Reshaping a helical minibinder for a bacterial methyltransferase domain-containing protein

The target, a bacterial methyltransferase domain-containing protein: MHWLEFLKQFLTRNKEIGAVAESSDGLAELITDCASVETAKVVLELGPGTGVFTEKILQKMSDEAVFFALEVNPRFVEATKRRCPQSRVYHDTAVNARKYMDELGVTHCDAIVSGLPWASFSDELQDDILDAVLDVLKPGGTFATFAYLRGDKTEPGQQFRRKLNDRFSDVELSRTVWKNIPPAFVYRARSPE

The starting binder, 63 residues long: MSEKLKKLIEILEELTDEYIFAAEVYKDAGGEEGEDVKNYLDLVASAMVARAKMIIKEIKENQ

Computed backbone of the complex, before any changes:
Amino acid sequence: MHWLEFLKQFLTRNKEIGAVAESSDGLAELITDCASVETAKVVLELGPGTGVFTEKILQKMSDEAVFFALEVNPRFVEATKRRCPQSRVYHDTAVNARKYMDELGVTHCDAIVSGLPWASFSDELQDDILDAVLDVLKPGGTFATFAYLRGDKTEPGQQFRRKLNDRFSDVELSRTVWKNIPPAFVYRARSPE
Amino acid sequence: MSEKLKKLIEILEELTDEYIFAAEVYKDAGGEEGEDVKNYLDLVASAMVARAKMIIKEIKENQ
Repeated sequence: MHWLEFLKQFLTRNKEIGAVAESSDGLAELITDCASVETAKVVLELGPGTGVFTEKILQKMSDEAVFFALEVNPRFVEATKRRCPQSRVYHDTAVNARKYMDELGVTHCDAIVSGLPWASFSDELQDDILDAVLDVLKPGGTFATFAYLRGDKTEPGQQFRRKLNDRFSDVELSRTVWKNIPPAFVYRARSPE
Repeated sequence: MSEKLKKLIEILEELTDEYIFAAEVYKDAGGEEGEDVKNYLDLVASAMVARAKMIIKEIKENQ
């Protein structure tokens, strides 16, 4: 991703252009809208990274709702906790989500938000994570994950789309957030009833 | 060609590929999305110009 690093540095040095690239319709706003986090009683985040989506989720969810996140990279766990000190972030694979559901005393998630880099995962790991998502997501619940527009048009991106369509009863694509660098959209997938 | 110059050119090629991709989307886009894609194209083009200047400077300094 050498060109992306250059482009982001270019935007940083040119504040006027960078300010134009930021919007109220940012990817964090979109993915949390797609997941209907405001009405969810239990929200799970997979792969929070530095906590950009985490922050938006916590802002939108009700004070009574339960939030937890799973992140395999310990540095990202610490980064998310720094951004969101009140967040419940576990250092573990998304495959183990059921374990933490039991510890929290909740039976299903109403919404699952994913920042996971699906294209970098093996075929088997993708399947294992999607199976874990369906295990903990309530019937009719929403799984929302973003995809980069250009990446989605590649064969690996199309393969991931096929996996979603094979497992979920309804898969919708959001509008593209062109102000995101690179441009991205959200898959909104509904768990079977 | 120097390794430094090869790396500078590689990034310009990658930016050019992204510009071509977004330009294809722009041809079919309208309304609000059309404006957003155009702004993205302008951003990528500005980065391409900046990179091209770096390449020109590198060539001139190593003649």

The site had two main parts. On the target's N-terminal helix, Trp3, Phe6 and Phe10 met mostly nonpolar binder residues, including Ile11, Leu15 and Ala47. Further along the target, Arg150 formed a salt bridge with binder Glu18, while Trp178, in a loop, was surrounded by binder Val25, Glu33, Asp36, Val37 and Tyr40. All structures and binding outcomes here were computed predictions, not measurements.

1. The opening round combined E14T, E33I, D36W and S46V, and gave a far poorer predicted binder than the start. Binder Glu14 and Glu33 had hydrogen-bonded to the target's Trp3 backbone and Trp178, respectively. Isoleucine's side chain cannot form such a bond, but the variant could not be placed reliably, so the cause remained uncertain.

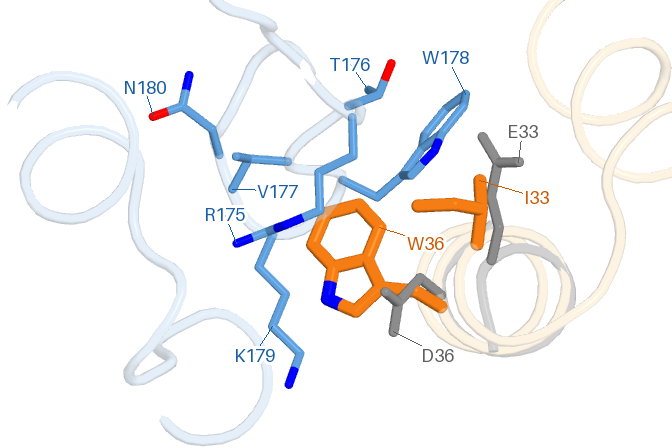
D36W and E33I overlaid on the earlier pose near target Trp178, with old side chains gray, new ones orange and target residues blue. Dashes in these pictures mark polar contacts in a single prediction; a bond that most other predictions lack is treated as absent in the text.

2. E14G, L43I and V44I were together predicted to be beneficial, and this design became the incumbent. On the binder's second helix, Ile44 newly reached target Leu7, while Ile43 kept target Leu11 and traded its other partners for Val20 and Ala21. Better nonpolar packing may have outweighed the hydrogen bond lost at binder position 14.

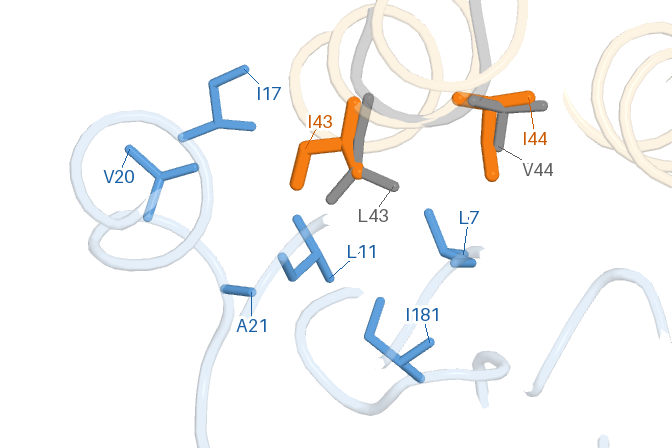
L43I and V44I among target Leu7, Leu11, Val20 and Ala21.

3. G14A, E18D and V37A were predicted to be strongly deleterious. No dependable pose emerged. The shorter aspartate may have struggled to reach target Arg150, and alanine offered less surface to target Trp178 than valine had, but neither explanation could be confirmed.

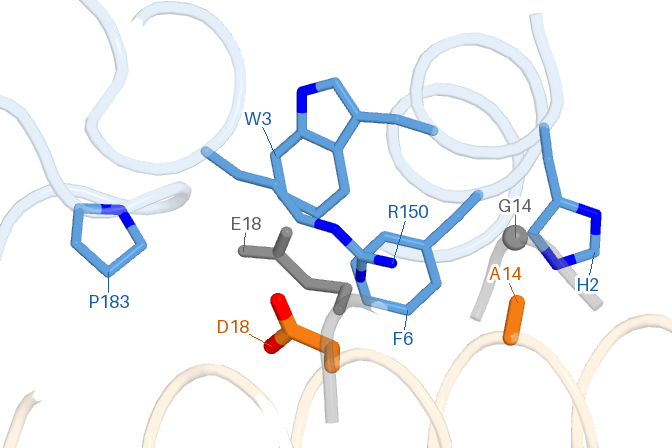
E18D and G14A near target Trp3 and Arg150.

4. With G14I, L15R and A47K, the design was a much poorer predicted binder, with no trustworthy placement. Binder Leu15 had rested against target Trp3 and Phe6, and binder Ala47 against target Phe10. Burying charges among those rings was plausibly costly.

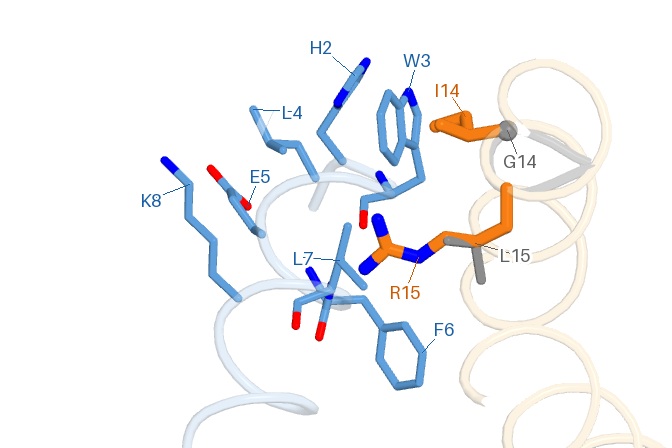
L15R and G14I overlaid on the earlier pose beside target Trp3 and Phe6.

5. Next came K7F, E10K and R51A, which made a better predicted binder and were carried forward. Binder Phe7 gained a contact with target His2, while Lys10 found no steady partner. Binder Ala51 still touched target Phe6, and binder Met54 returned to that ring, suggesting that removing the long, charged arginine eased nonpolar packing.

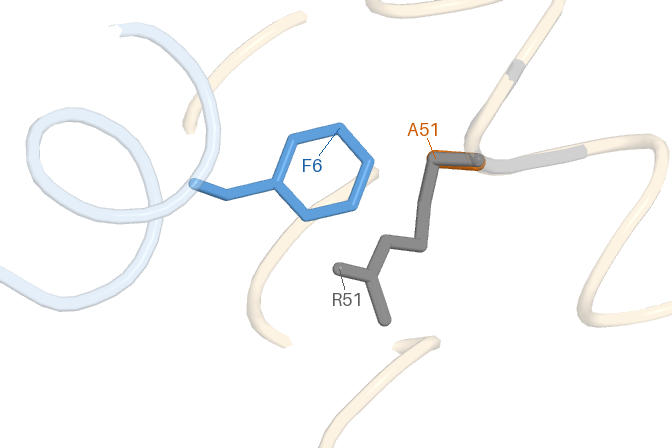
R51A beside target Phe6.

6. V25I, V37K and A47G were predicted to be highly deleterious. The binder shifted: its Ile25 lay against target Leu149 and Lys153 instead of Trp178, its Lys37 brought a charge to that tryptophan, and its Gly47 only grazed target Phe10. Glycine may also have loosened the second helix.

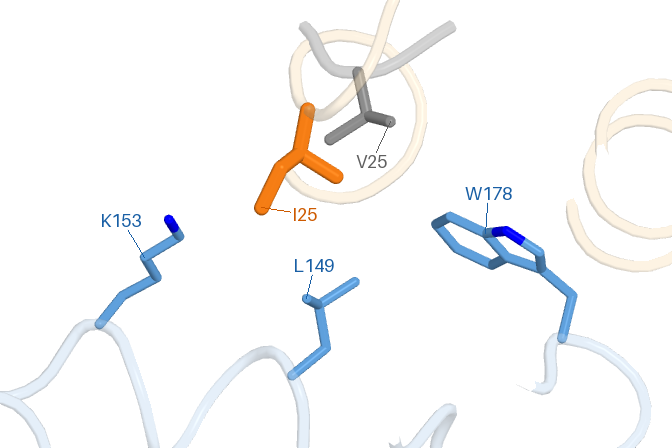
V25I with target Leu149, Lys153 and Trp178.

7. F21W, E33R and I44L yielded a far poorer predicted binder. In a displaced pose, binder Trp21 reached target Trp178 but left Lys153. Binder Arg33 and Leu44 had no lasting partners, so the hydrogen bond to target Trp178 and the packing on target Leu7 vanished from those positions, probably at a cost.

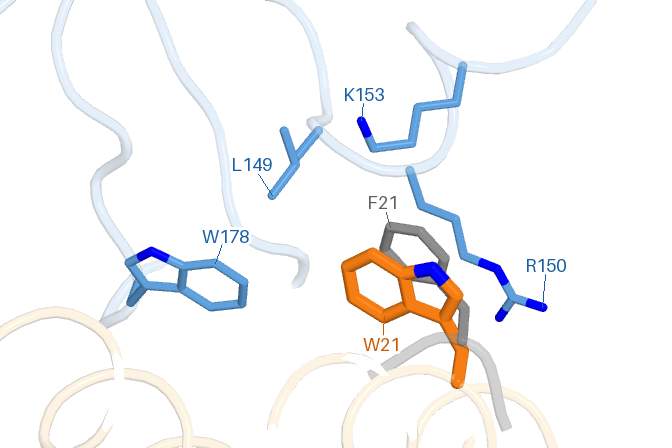
F21W among target Leu149, Arg150, Lys153 and Trp178.

8. The substitutions G14N, E18K, I43M and M54Y were predicted to be severely deleterious, and the complex was left ill defined. One likely contributor was charge reversal at binder position 18, where lysine would repel target Arg150.

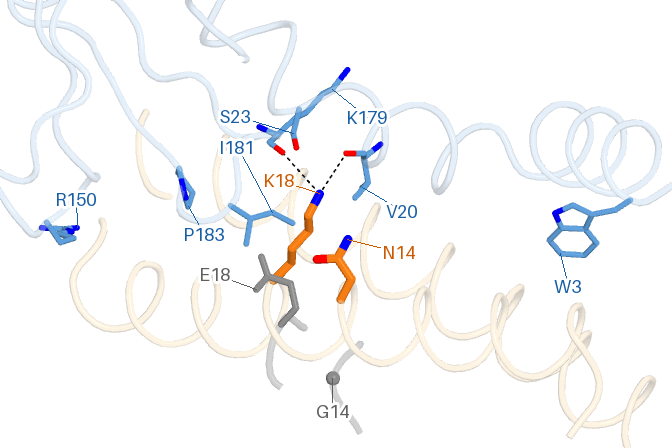
E18K and G14N with target Trp3 and Arg150.

9. E18W, F21E and I43R produced a much poorer predicted binder, without a credible pose. They removed the acid that paired with target Arg150, the ring that covered target Leu149, and the nonpolar partner of target Leu11. Any of these losses could have mattered.

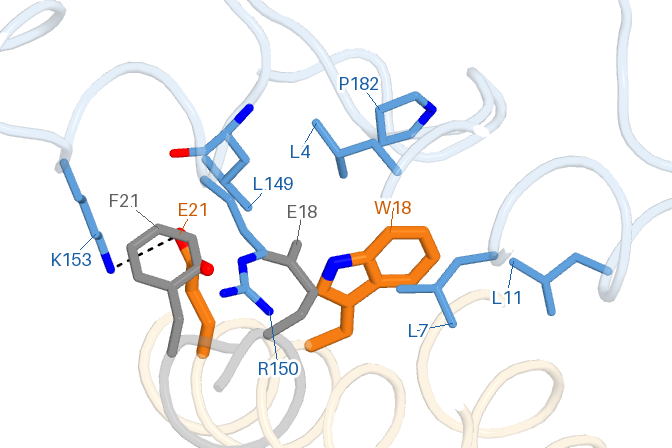
E18W and F21E with target Leu149, Arg150 and Lys153.

10. I11A, V25E, V37A and S46K were predicted to be beneficial, giving a new incumbent. On the binder's first helix, Glu25 kept target Trp178, added Leu149 and formed a salt bridge with Lys153, a plausible source of the gain. Binder Ala11, Ala37 and Lys46 retained their partners. The smaller Ala11 perhaps let the helix settle closer, since binder Phe7 and Leu8 now reached target Phe6. V37A, also present in round 3, was evidently tolerable here.

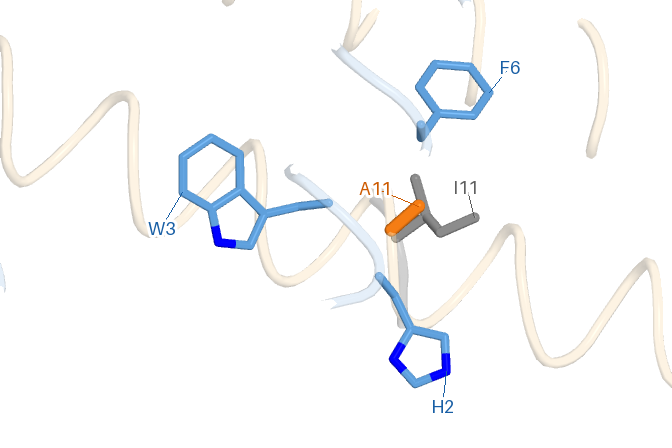
I11A beside target His2, Trp3 and Phe6.

11. A11Y, E18R and A22Y left a far poorer predicted binder than the incumbent. Its placement was unreliable, but two tyrosines could have crowded target Phe6 and Trp178, and binder Arg18 would have faced a like charge on target Arg150.

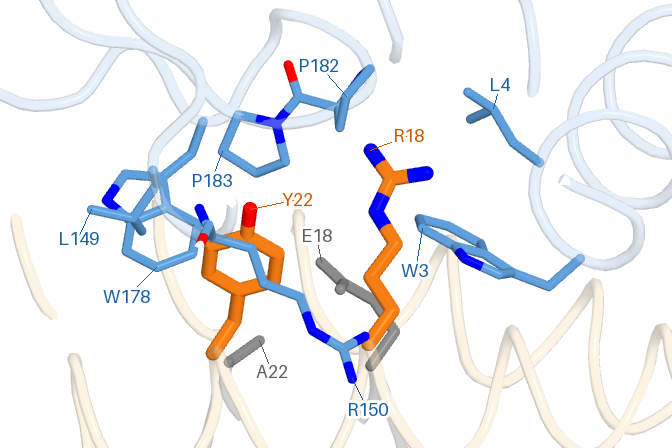
E18R and A22Y overlaid on the earlier pose near target Arg150 and Trp178.

12. F7L, K10Q and D17E were predicted to be roughly neutral, and the incumbent stayed. Binder Leu7 lost the phenylalanine's contacts with target His2, Glu5 and Phe6, and binder Gln10 merely brushed that histidine. The binder's longer Glu17, however, formed a salt bridge with target Arg150, which may have offset those losses.

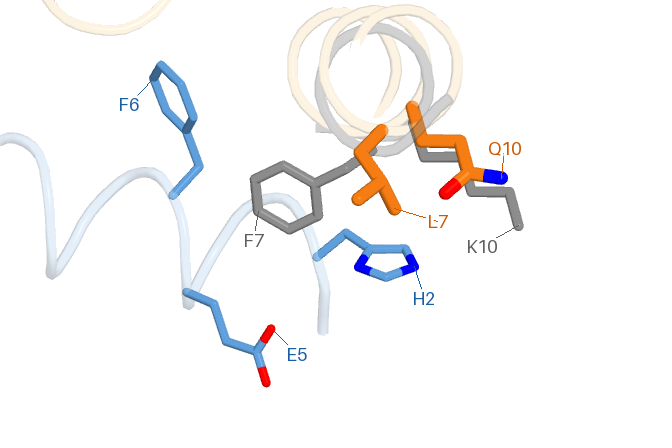
F7L and K10Q near target His2, Glu5 and Phe6.

13. Introducing A11E, G14E and K46E was predicted to be strongly deleterious. Binder Glu11 and Glu14 both hydrogen-bonded to the backbone of target Trp3, and binder Glu46 touched target Phe10 and Ile17. Yet binder Phe7 lost its packing. The new bonds may not have repaid that loss and the cost of drawing acids out of water.

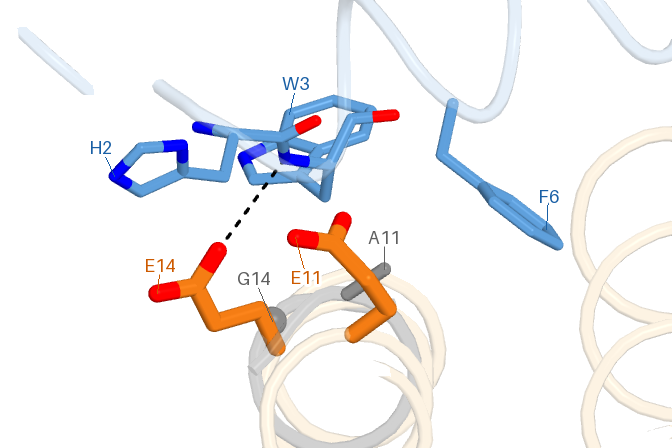
A11E and G14E beside target His2, Trp3 and Phe6.

14. L8K, E33R, A37K and A50E made a poorer predicted binder. Binder Lys8 let go of target Phe6, and binder Arg33 exchanged hydrogen bonds with target Thr176 and Trp178 for a place beside the like-charged Arg175. Binder Lys37 stayed on the tryptophan. A new salt bridge from binder Glu50 to target Arg13 apparently could not compensate.

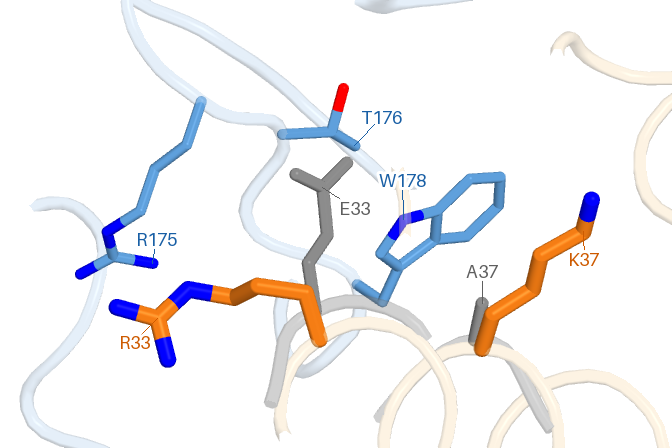
E33R and A37K with target Arg175, Thr176 and Trp178.

15. Together, L8M, G14Y, F21Y and A29M were predicted to be highly deleterious. Binder Tyr14 and Met29 lay against target Trp3 and Trp178, respectively, and binder Tyr21 added a hydrogen bond to the backbone of target Leu149. Binder Met8 lost target Phe6, but the contacts did not explain so large a decline.

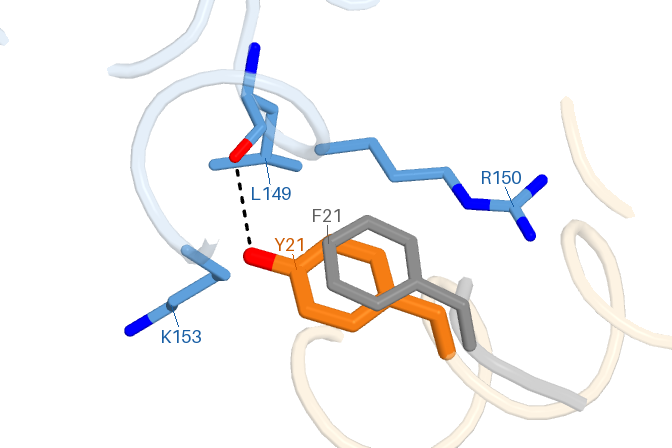
F21Y among target Leu149, Arg150 and Lys153.

16. D17L, E18A and E33D gave a much poorer predicted binder. Binder Ala18 still touched target Trp3 but could not pair with Arg150, which binder Leu17 only skimmed. The binder's shorter Asp33 lost the hydrogen bonds to target Thr176 and Trp178, and its Phe21 slipped off target Leu149 and Lys153. Both charge and reach therefore seemed to matter.

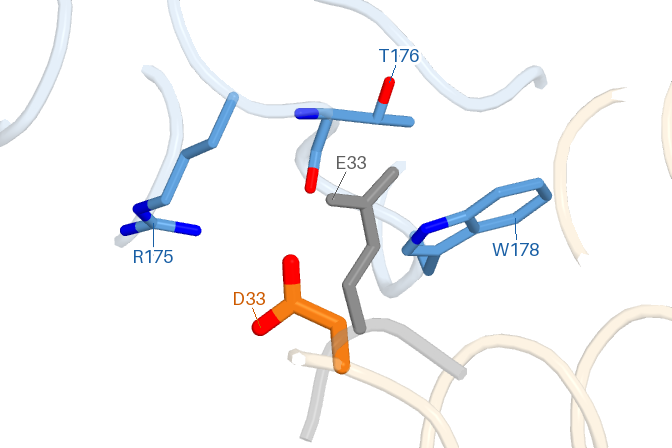
E33D beside target Arg175, Thr176 and Trp178.

The best design was the incumbent from round 10, a far better predicted binder than the start. It carried K7F, E10K, I11A, E14G, V25E, V37A, L43I, V44I, S46K and R51A.

Its sequence: MSEKLKFLIKALEGLTDEYIFAAEEYKDAGGEEGEDAKNYLDIIAKAMVAAAKMIIKEIKENQ

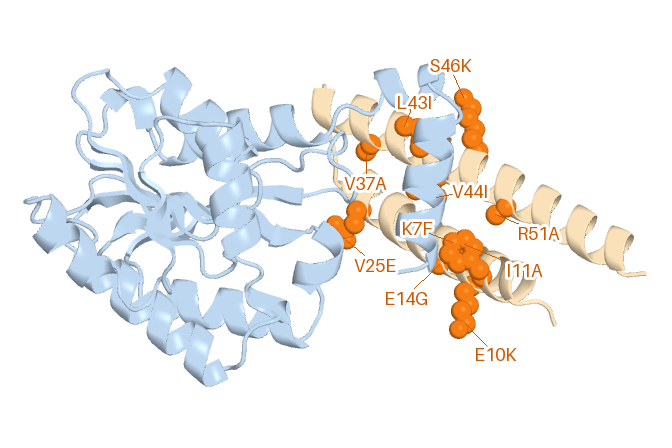
The whole final complex, with the target pale blue, the binder pale orange and side chains changed from the start as orange spheres.

Because substitutions always came in groups, each position's preference remained an inference. Along the target's N-terminal helix, the predictions favored close nonpolar packing from binder Phe7, Leu8, Leu15, Ile44 and Met54, with small residues at 11, 14, 47 and 51. Facing target Leu149, Arg150 and Lys153, they favored binder Phe21 flanked by Glu18 and Glu25. At target Trp178, they favored binder Glu33 for its hydrogen bonds, with Ala37 and Tyr40 packed alongside.

The predictions disfavored every variant that replaced binder Glu18, Phe21, Glu33 or Ala47, enlarged Gly14, or put lysine at 37. What they favored overall was a snug nonpolar face that left room for the target's aromatic rings, edged by glutamates long enough to reach their partners.